Engineer: An exposed phenylalanine sits in a loop of our target, a thioredoxin family protein from Peribacillus, and a nanobody is modelled against it.

The target is: MSIHSFSLEQLQQNILDNEIYGIYIYTPICGTCQVASKMLTVVESMLHELKVERIDLNFLPDLANHYKIESVPCFLLFENGTLKERIYAFQSVPDLYTKLNR

The starting nanobody, numbered sequentially along its chain, is: QVQLVESGGGSVQAGGSLRLSCAASGSSFIPSSMGWYRQAPGKQRELVAAITSSLRAAYADFVKGRFTISRDNAKNTVYLQMNSLKPEDTAVYYCKALGLSSSSNQKIYMYWGQGTQVTVSS

Modelled complex:
Amino acid sequence: MSIHSFSLEQLQQNILDNEIYGIYIYTPICGTCQVASKMLTVVESMLHELKVERIDLNFLPDLANHYKIESVPCFLLFENGTLKERIYAFQSVPDLYTKLNR
Amino acid sequence: QVQLVESGGGSVQAGGSLRLSCAASGSSFIPSSMGWYRQAPGKQRELVAAITSSLRAAYADFVKGRFTISRDNAKNTVYLQMNSLKPEDTAVYYCKALGLSSSSNQKIYMYWGQGTQVTVSS
Repeated sequence: MSIHSFSLEQLQQNILDNEIYGIYIYTPICGTCQVASKMLTVVESMLHELKVERIDLNFLPDLANHYKIESVPCFLLFENGTLKERIYAFQSVPDLYTKLNR
Repeated sequence: QVQLVESGGGSVQAGGSLRLSCAASGSSFIPSSMGWYRQAPGKQRELVAAITSSLRAAYADFVKGRFTISRDNAKNTVYLQMNSLKPEDTAVYYCKALGLSSSSNQKIYMYWGQGTQVTVSS
């Protein structure tokens, strides 16, 4: 069975092609990742310009090395190609909204 | 400290088969995923196949059903059965393991093997 996620190169191109771009990094067995993902979904519904790509680290582990991601869950926010937020602590929907509202 | 030891590389004629093995030693955890990457001279390292501890597998498009990844969790060993080998499969094949801690925010550990040469002659 073939399963494809984004390549690192495609994600880098997406970062350049979008004014605001988010990458959410998780694994399926990570319980806190499920909670964080639900919070992120709520914030996405409020921030219509934000495009988020959700990446299962198991199939793109080089992403962690390239962006020096130390743990999951992790959210990276890019604005005009530049990393602006690196989030490991998903404390609340209002806190996350404030960090991601650009 | 985790060590990854690859074996099974070597030289084979086009159309032939090889089976790569990679054992993870020194680990107290079952890696979240294990996989194979390859790097031919002058090219970037590229994913060949990966398999999770729940035995879900993913393959690069160029594999086209020729390779099968499998995993024995009891031995912390991943295998790559390579059939119908072509000269363009010639590369150093690297084993990779992704480990996650059991903390609430799972810390990421990544380990690479030193690689094993696969040479396919026409």

How do they meet?

Analyst: CDR2 rests on that phenylalanine, the target's F59, and CDR1 hydrogen bonds to neighbouring N58. CDR3 runs from the target's P61 past E70 and V72 to C30 and T32. All structures and outcomes here are computed, with nothing measured. Each candidate is compared with the template, the best design so far.

Engineer: What does S33N+Q106N do?

Analyst: Computed binding goes down. In CDR1, N33 keeps the hydrogen bond to the target's N58 backbone but loses serine's other bond to that residue. In CDR3, the shorter N106 leaves the target's C30 and adds bonds to T32 and V72. Those gains apparently fall short, though either mutation could be responsible.

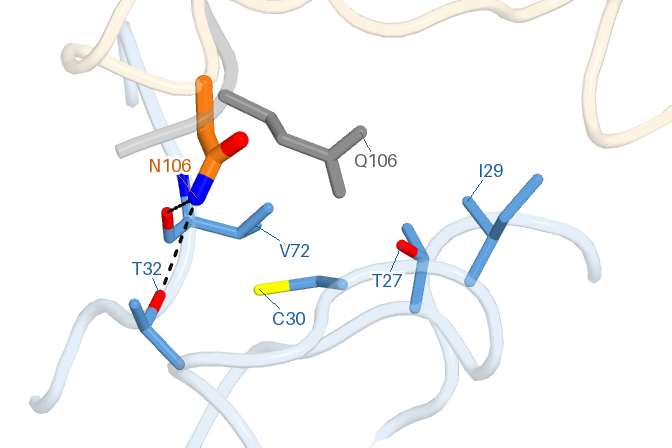
Q106N near target C30, T32 and V72, with the old side chain gray, the new one orange and target residues blue. These views use one predicted model apiece and draw its polar contacts as dashes; the discussion ignores those that don't recur across predictions.

Engineer: And S32W+Y59W?

Analyst: It ranks far lower, and no reliable complex emerges. The binder's S32 hydrogen bonds to target N58, and its Y59, in CDR2, touches target M1. Tryptophan may be too bulky at one or both sites.

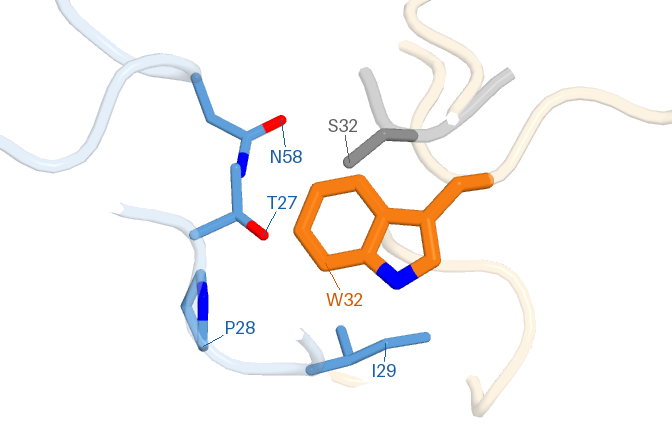
S32W beside target T27, P28, I29 and N58.

Engineer: How does A50V+M110L fare?

Analyst: It ranks higher and becomes the template. V50 in CDR2 still meets target F59, with more nonpolar surface to offer. L110 in CDR3 only grazes the target's P61, A64 and N65, where methionine packs, while framework Y37 gains contact with target D62. A snugger fit around F59 is plausible, but neither mutation is isolated.

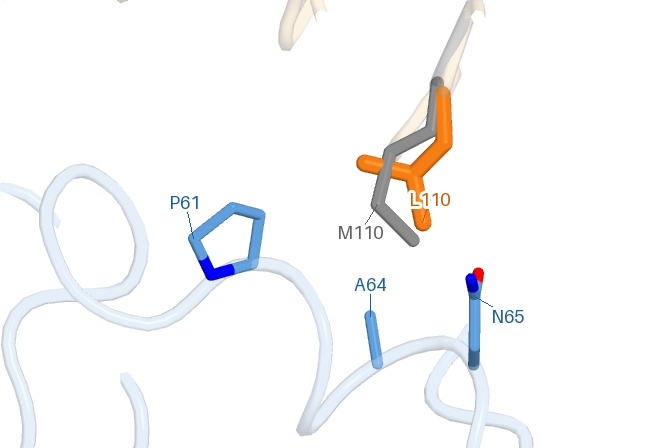
M110L beside target P61, A64 and N65.

Engineer: What about A58P+I108S?

Analyst: The candidate is far inferior by the score, with no dependable pose. The binder's A58 lies against target I3 and F59, and proline could distort CDR2 there. I108 in CDR3 nestles among target L57, A64, I69, E70 and S71, a partly hydrophobic pocket that small, polar serine would probably leave unfilled.

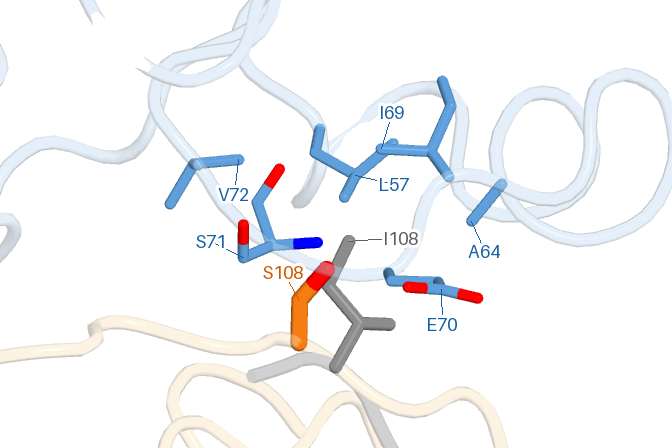
I108S among target L57, A64, I69, E70, S71 and V72.

Engineer: Take S33G+L98K.

Analyst: Computed binding drops sharply, and the nanobody cannot be placed with confidence. Glycine removes the side chain that meets target N58. Lysine puts a charge where CDR3's L98 covers target L57 and N58, which is likely costly if it is buried.

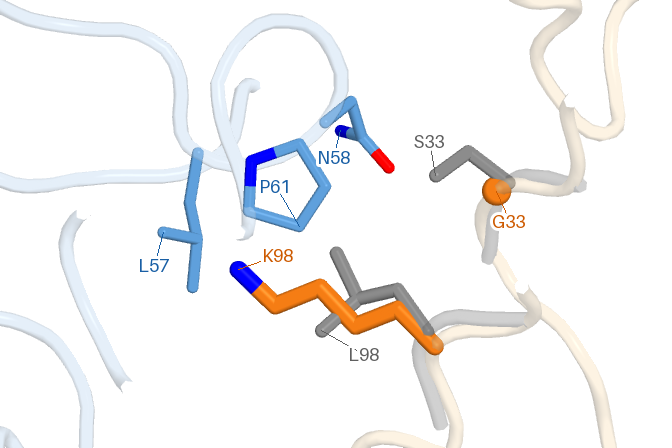
L98K and S33G laid onto the earlier design's pose, near target L57, N58 and P61.

Engineer: What happens with S32R+L98V?

Analyst: That one ranks lower. R32 gives up serine's hydrogen bond to target N58 and reaches the I29 backbone instead. The shorter V98 loses target L57 and N58 and only brushes P61. Both mutations loosen the hold on N58, which may explain the decline.

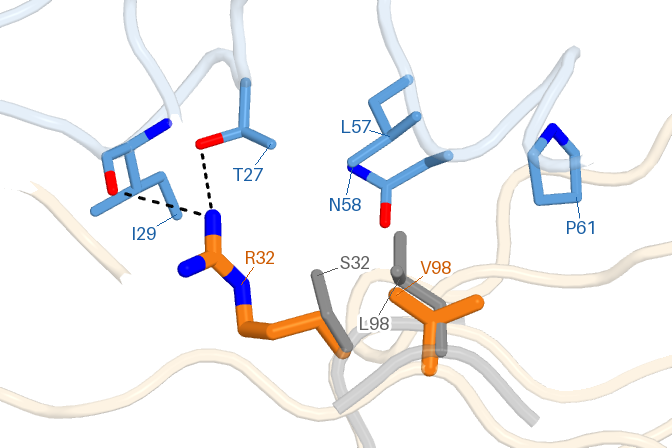
S32R and L98V near target I29, L57, N58 and P61.

Engineer: And L98I+L110F?

Analyst: By the score, it is inferior. I98 matches leucine in size but branches nearer the backbone, and it settles on target P61 instead of L57 and N58. F110 packs against target A64 and N65, while the binder's I108 loses A64. Shape may therefore matter as well as hydrophobicity.

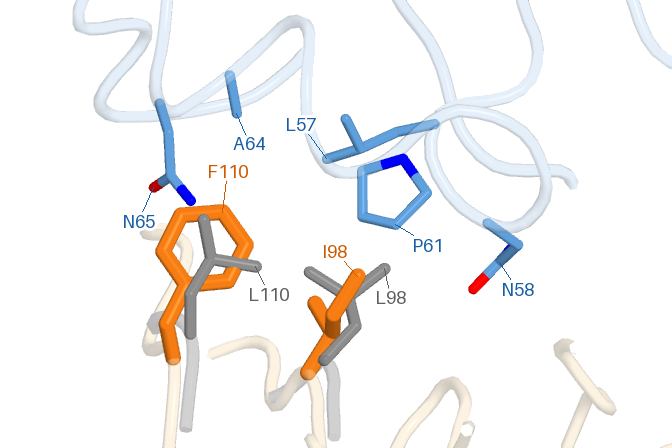
L110F and L98I beside target L57, N58, P61, A64 and N65.

Engineer: Where does S33R+R56Q land?

Analyst: It ranks far lower, without a trustworthy pose. Arginine probably crowds the spot where S33 bonds to the target's N58 backbone. Glutamine also replaces the CDR2 arginine lying on target F59, so the cause is unresolved.

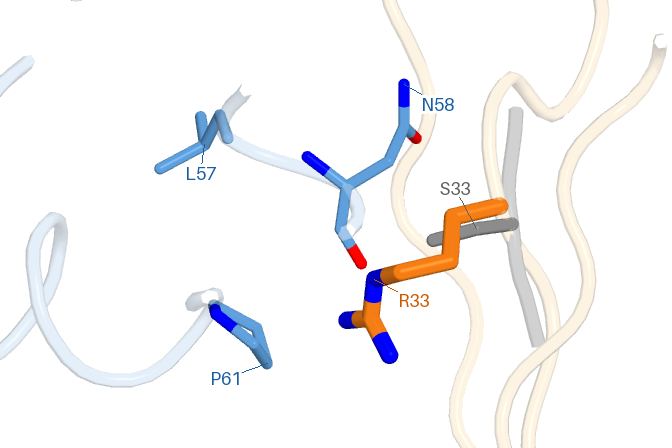
S33R near target L57, N58 and P61.

Engineer: What comes of L98T+K107T?

Analyst: Computed binding falls. T98, like valine, leaves target L57 and N58 and scarcely reaches P61. CDR3 position 107 only skims target E70 and S71 with either residue, making the lost leucine the likelier cause.

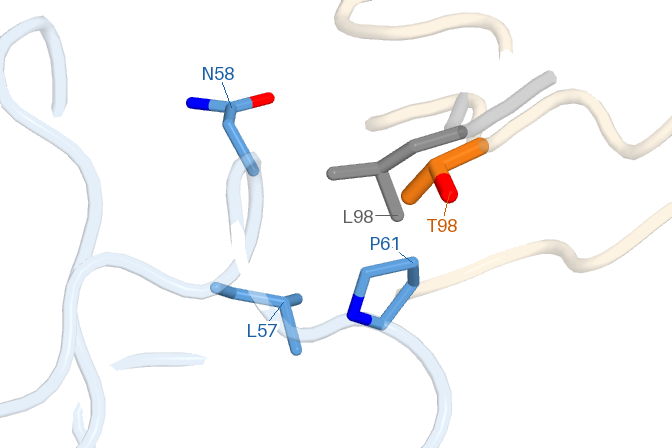
L98T beside target L57, N58 and P61.

Engineer: How about T52D+S103G?

Analyst: Computed binding goes up, so both mutations enter the template. D52 in CDR2 sits against target N58 and F59 as threonine does, and the binder's R56 gains a salt bridge to target D56. Position 103 in CDR3 has no lasting target contact before or after. Aspartate might help orient R56, or glycine might ease a turn.

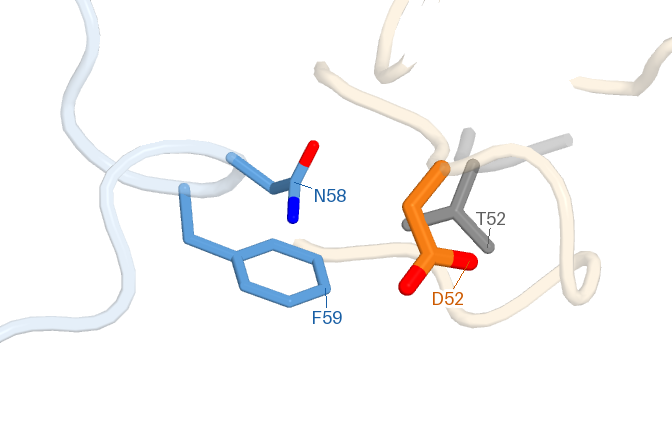
T52D beside target N58 and F59.

Engineer: What does Y59L+L100I give?

Analyst: It is far inferior by the score. The binder's Y59 pairs backbone to backbone with target I3, whereas L59 holds no steady contact. I100 in CDR3 keeps leucine's contact with target T27. Elsewhere, Q106 gains packing on target V72 and I108 loses A64. The tyrosine may help position CDR2 along the target's N-terminus.

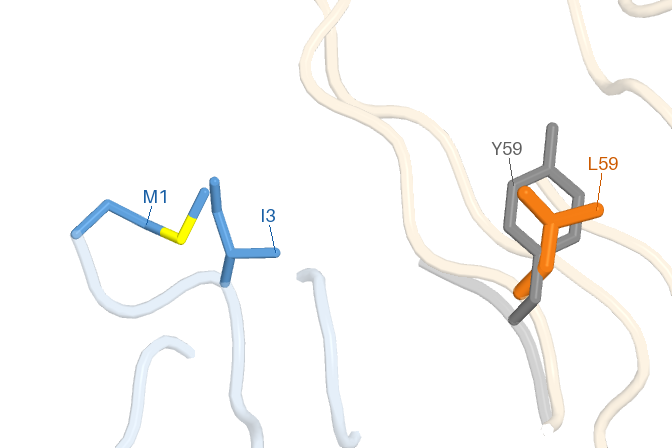
Y59L near target M1 and I3.

Engineer: And Q106Y+K107R?

Analyst: It ranks about level, and the template stays. Y106 keeps the backbone pairing with target V72, packs on C30 and V72, and trades a hydrogen bond to T27 for one to the G31 backbone. R107 remains as peripheral as lysine. The binder's S33 gains a bond to target N58 while S104 loses one to T32, so gains and losses may cancel.

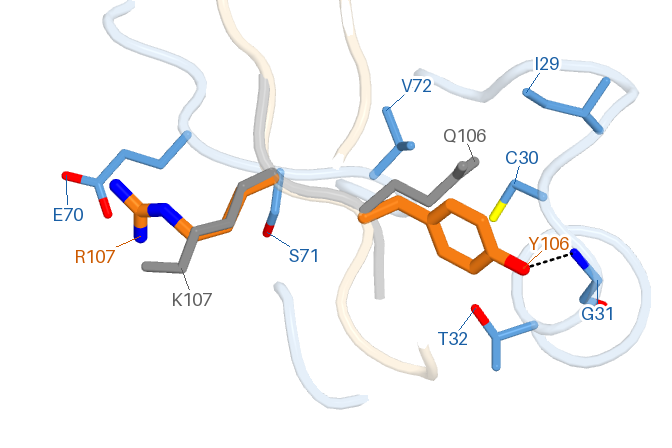
Q106Y and K107R near target C30, G31, E70, S71 and V72.

Engineer: What about K96T+G99L?

Analyst: This candidate is superior by the score and takes over as template. In CDR3, T96 gives up lysine's salt bridge to target D62 and just grazes P61. The binder's R56 also loses its bridge to target D56. However, Y37 and V50 now pack on target P61, and Y37's hydrogen bond shifts to the D62 backbone. Removing the long lysine may let the surfaces close. Position 99 makes no steady target contact either way, though leucine could stiffen the loop.

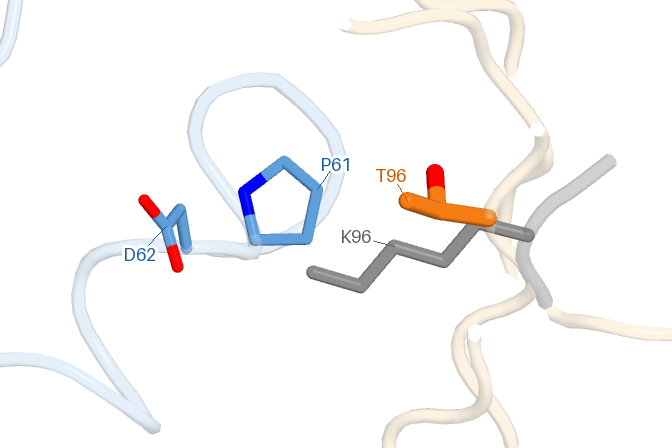
K96T beside target P61 and D62.

Engineer: How does V50Y+D52Q compare?

Analyst: Computed binding goes down steeply. Both larger residues lose target F59: Y50 lies on N58 and P61, and Q52 hardly reaches P28 and N58. The binder's S33 and Y37 lose their bonds to the target backbone, and R56 leaves target M1. Extra bulk seems to push this face out of register.

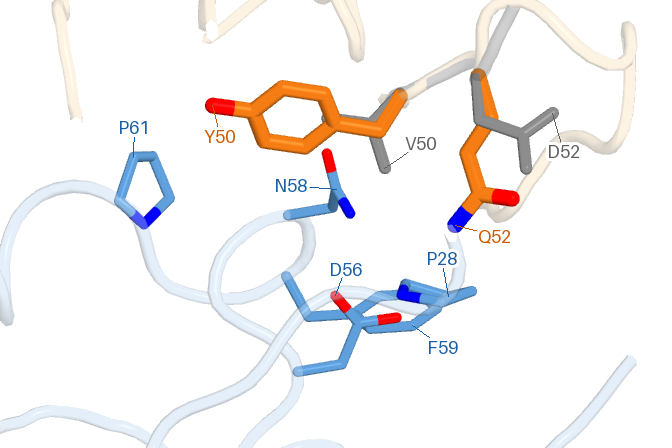
V50Y and D52Q, with the old binder laid onto the new pose, near target N58, F59 and P61.

Engineer: And V50A+N105P?

Analyst: Computed binding is essentially unchanged, so neither mutation is kept. A50 retains target F59 but loses P61, while framework L47 picks up target L60. In CDR3, P105 swaps asparagine's hydrogen bond to target T32 for packing on S71, and S104 loses its T32 bonds too. Those bonds may be dispensable, or offset by the new packing.

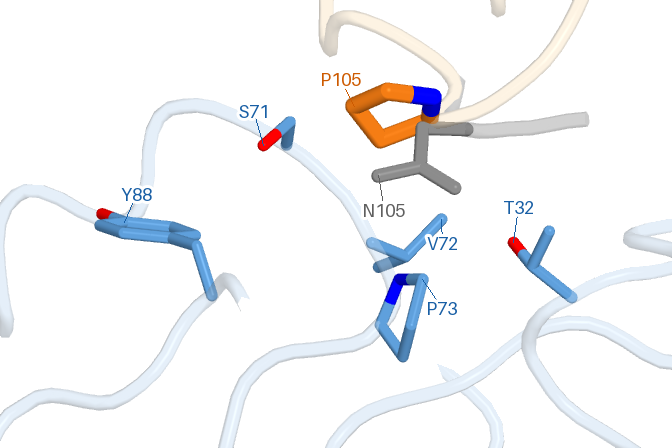
N105P near target T32, S71, V72, P73 and Y88.

Engineer: What does I108M+L110H do?

Analyst: It ranks far lower. M108 keeps all of isoleucine's contacts, and H110 stays on target P61 while hydrogen bonding to N65, so these contacts explain little. Elsewhere, the binder's Y37 and V50 lose target P61, and R56 leaves M1. R56 regains its salt bridge to target D56, but the binder's D52 also comes near that like charge. Looser packing and repulsion may both contribute.

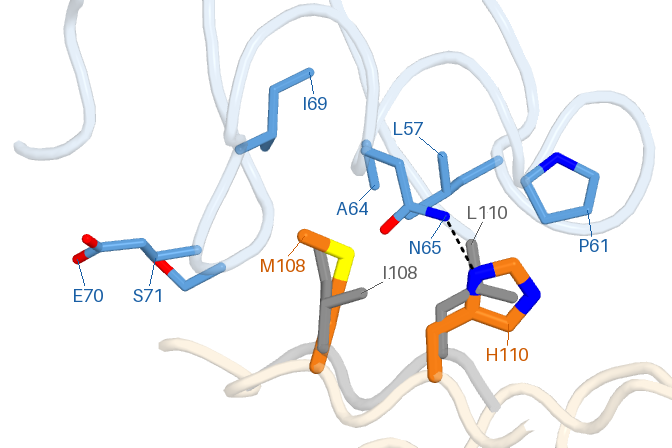
I108M and L110H among target L57, P61, A64, N65, I69 and E70.

Engineer: Which design is best overall?

Analyst: The one carrying A50V+T52D+K96T+G99L+S103G+L110 in place of the starting methionine, which is the template formed when K96T+G99L joins the earlier gains. It ranks far higher than the start, with a confidently predicted interface.

Its sequence is: QVQLVESGGGSVQAGGSLRLSCAASGSSFIPSSMGWYRQAPGKQRELVAVIDSSLRAAYADFVKGRFTISRDNAKNTVYLQMNSLKPEDTAVYYCTALLLSSGSNQKIYLYWGQGTQVTVSS

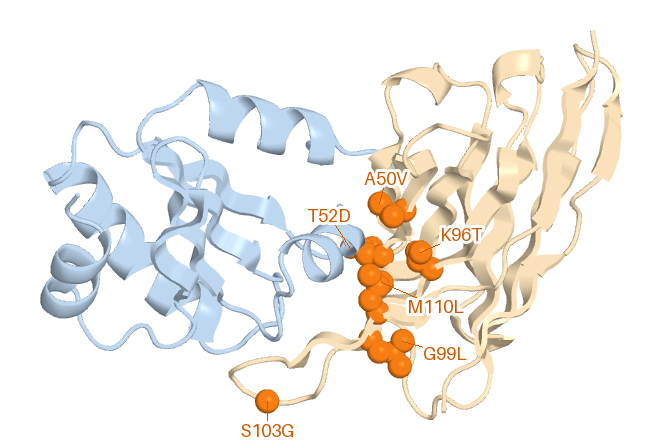
The whole final complex, with the target pale blue, the binder pale orange and side chains that differ from the start as orange spheres.

Engineer: What does this target want from a binder?

Analyst: Because mutations come in pairs, single-position preferences are inferences. The predictions favor compact side chains around target N58 and F59: serines at binder positions 32 and 33 for hydrogen bonding, valine or alanine at 50, and aspartate at 52. They favor leucine at 98 over target L57 and N58, and isoleucine at 108 in the pocket by A64 and I69, with CDR3's backbone pairing to target E70 and V72.

Around target P61 and D62, they favor close packing from the binder's Y37, V50 and L110, with a short residue at 96 and framework R45 supplying a salt bridge. Tyrosine at binder position 59 is worth keeping, while 105 to 107 look more tolerant.

They disfavor bulk at 32, 33, 50 and 52, charge or early branching at 98, and a small polar residue at 108. Extra hydrogen bonds or salt bridges do not reliably improve predicted binding when packing is lost.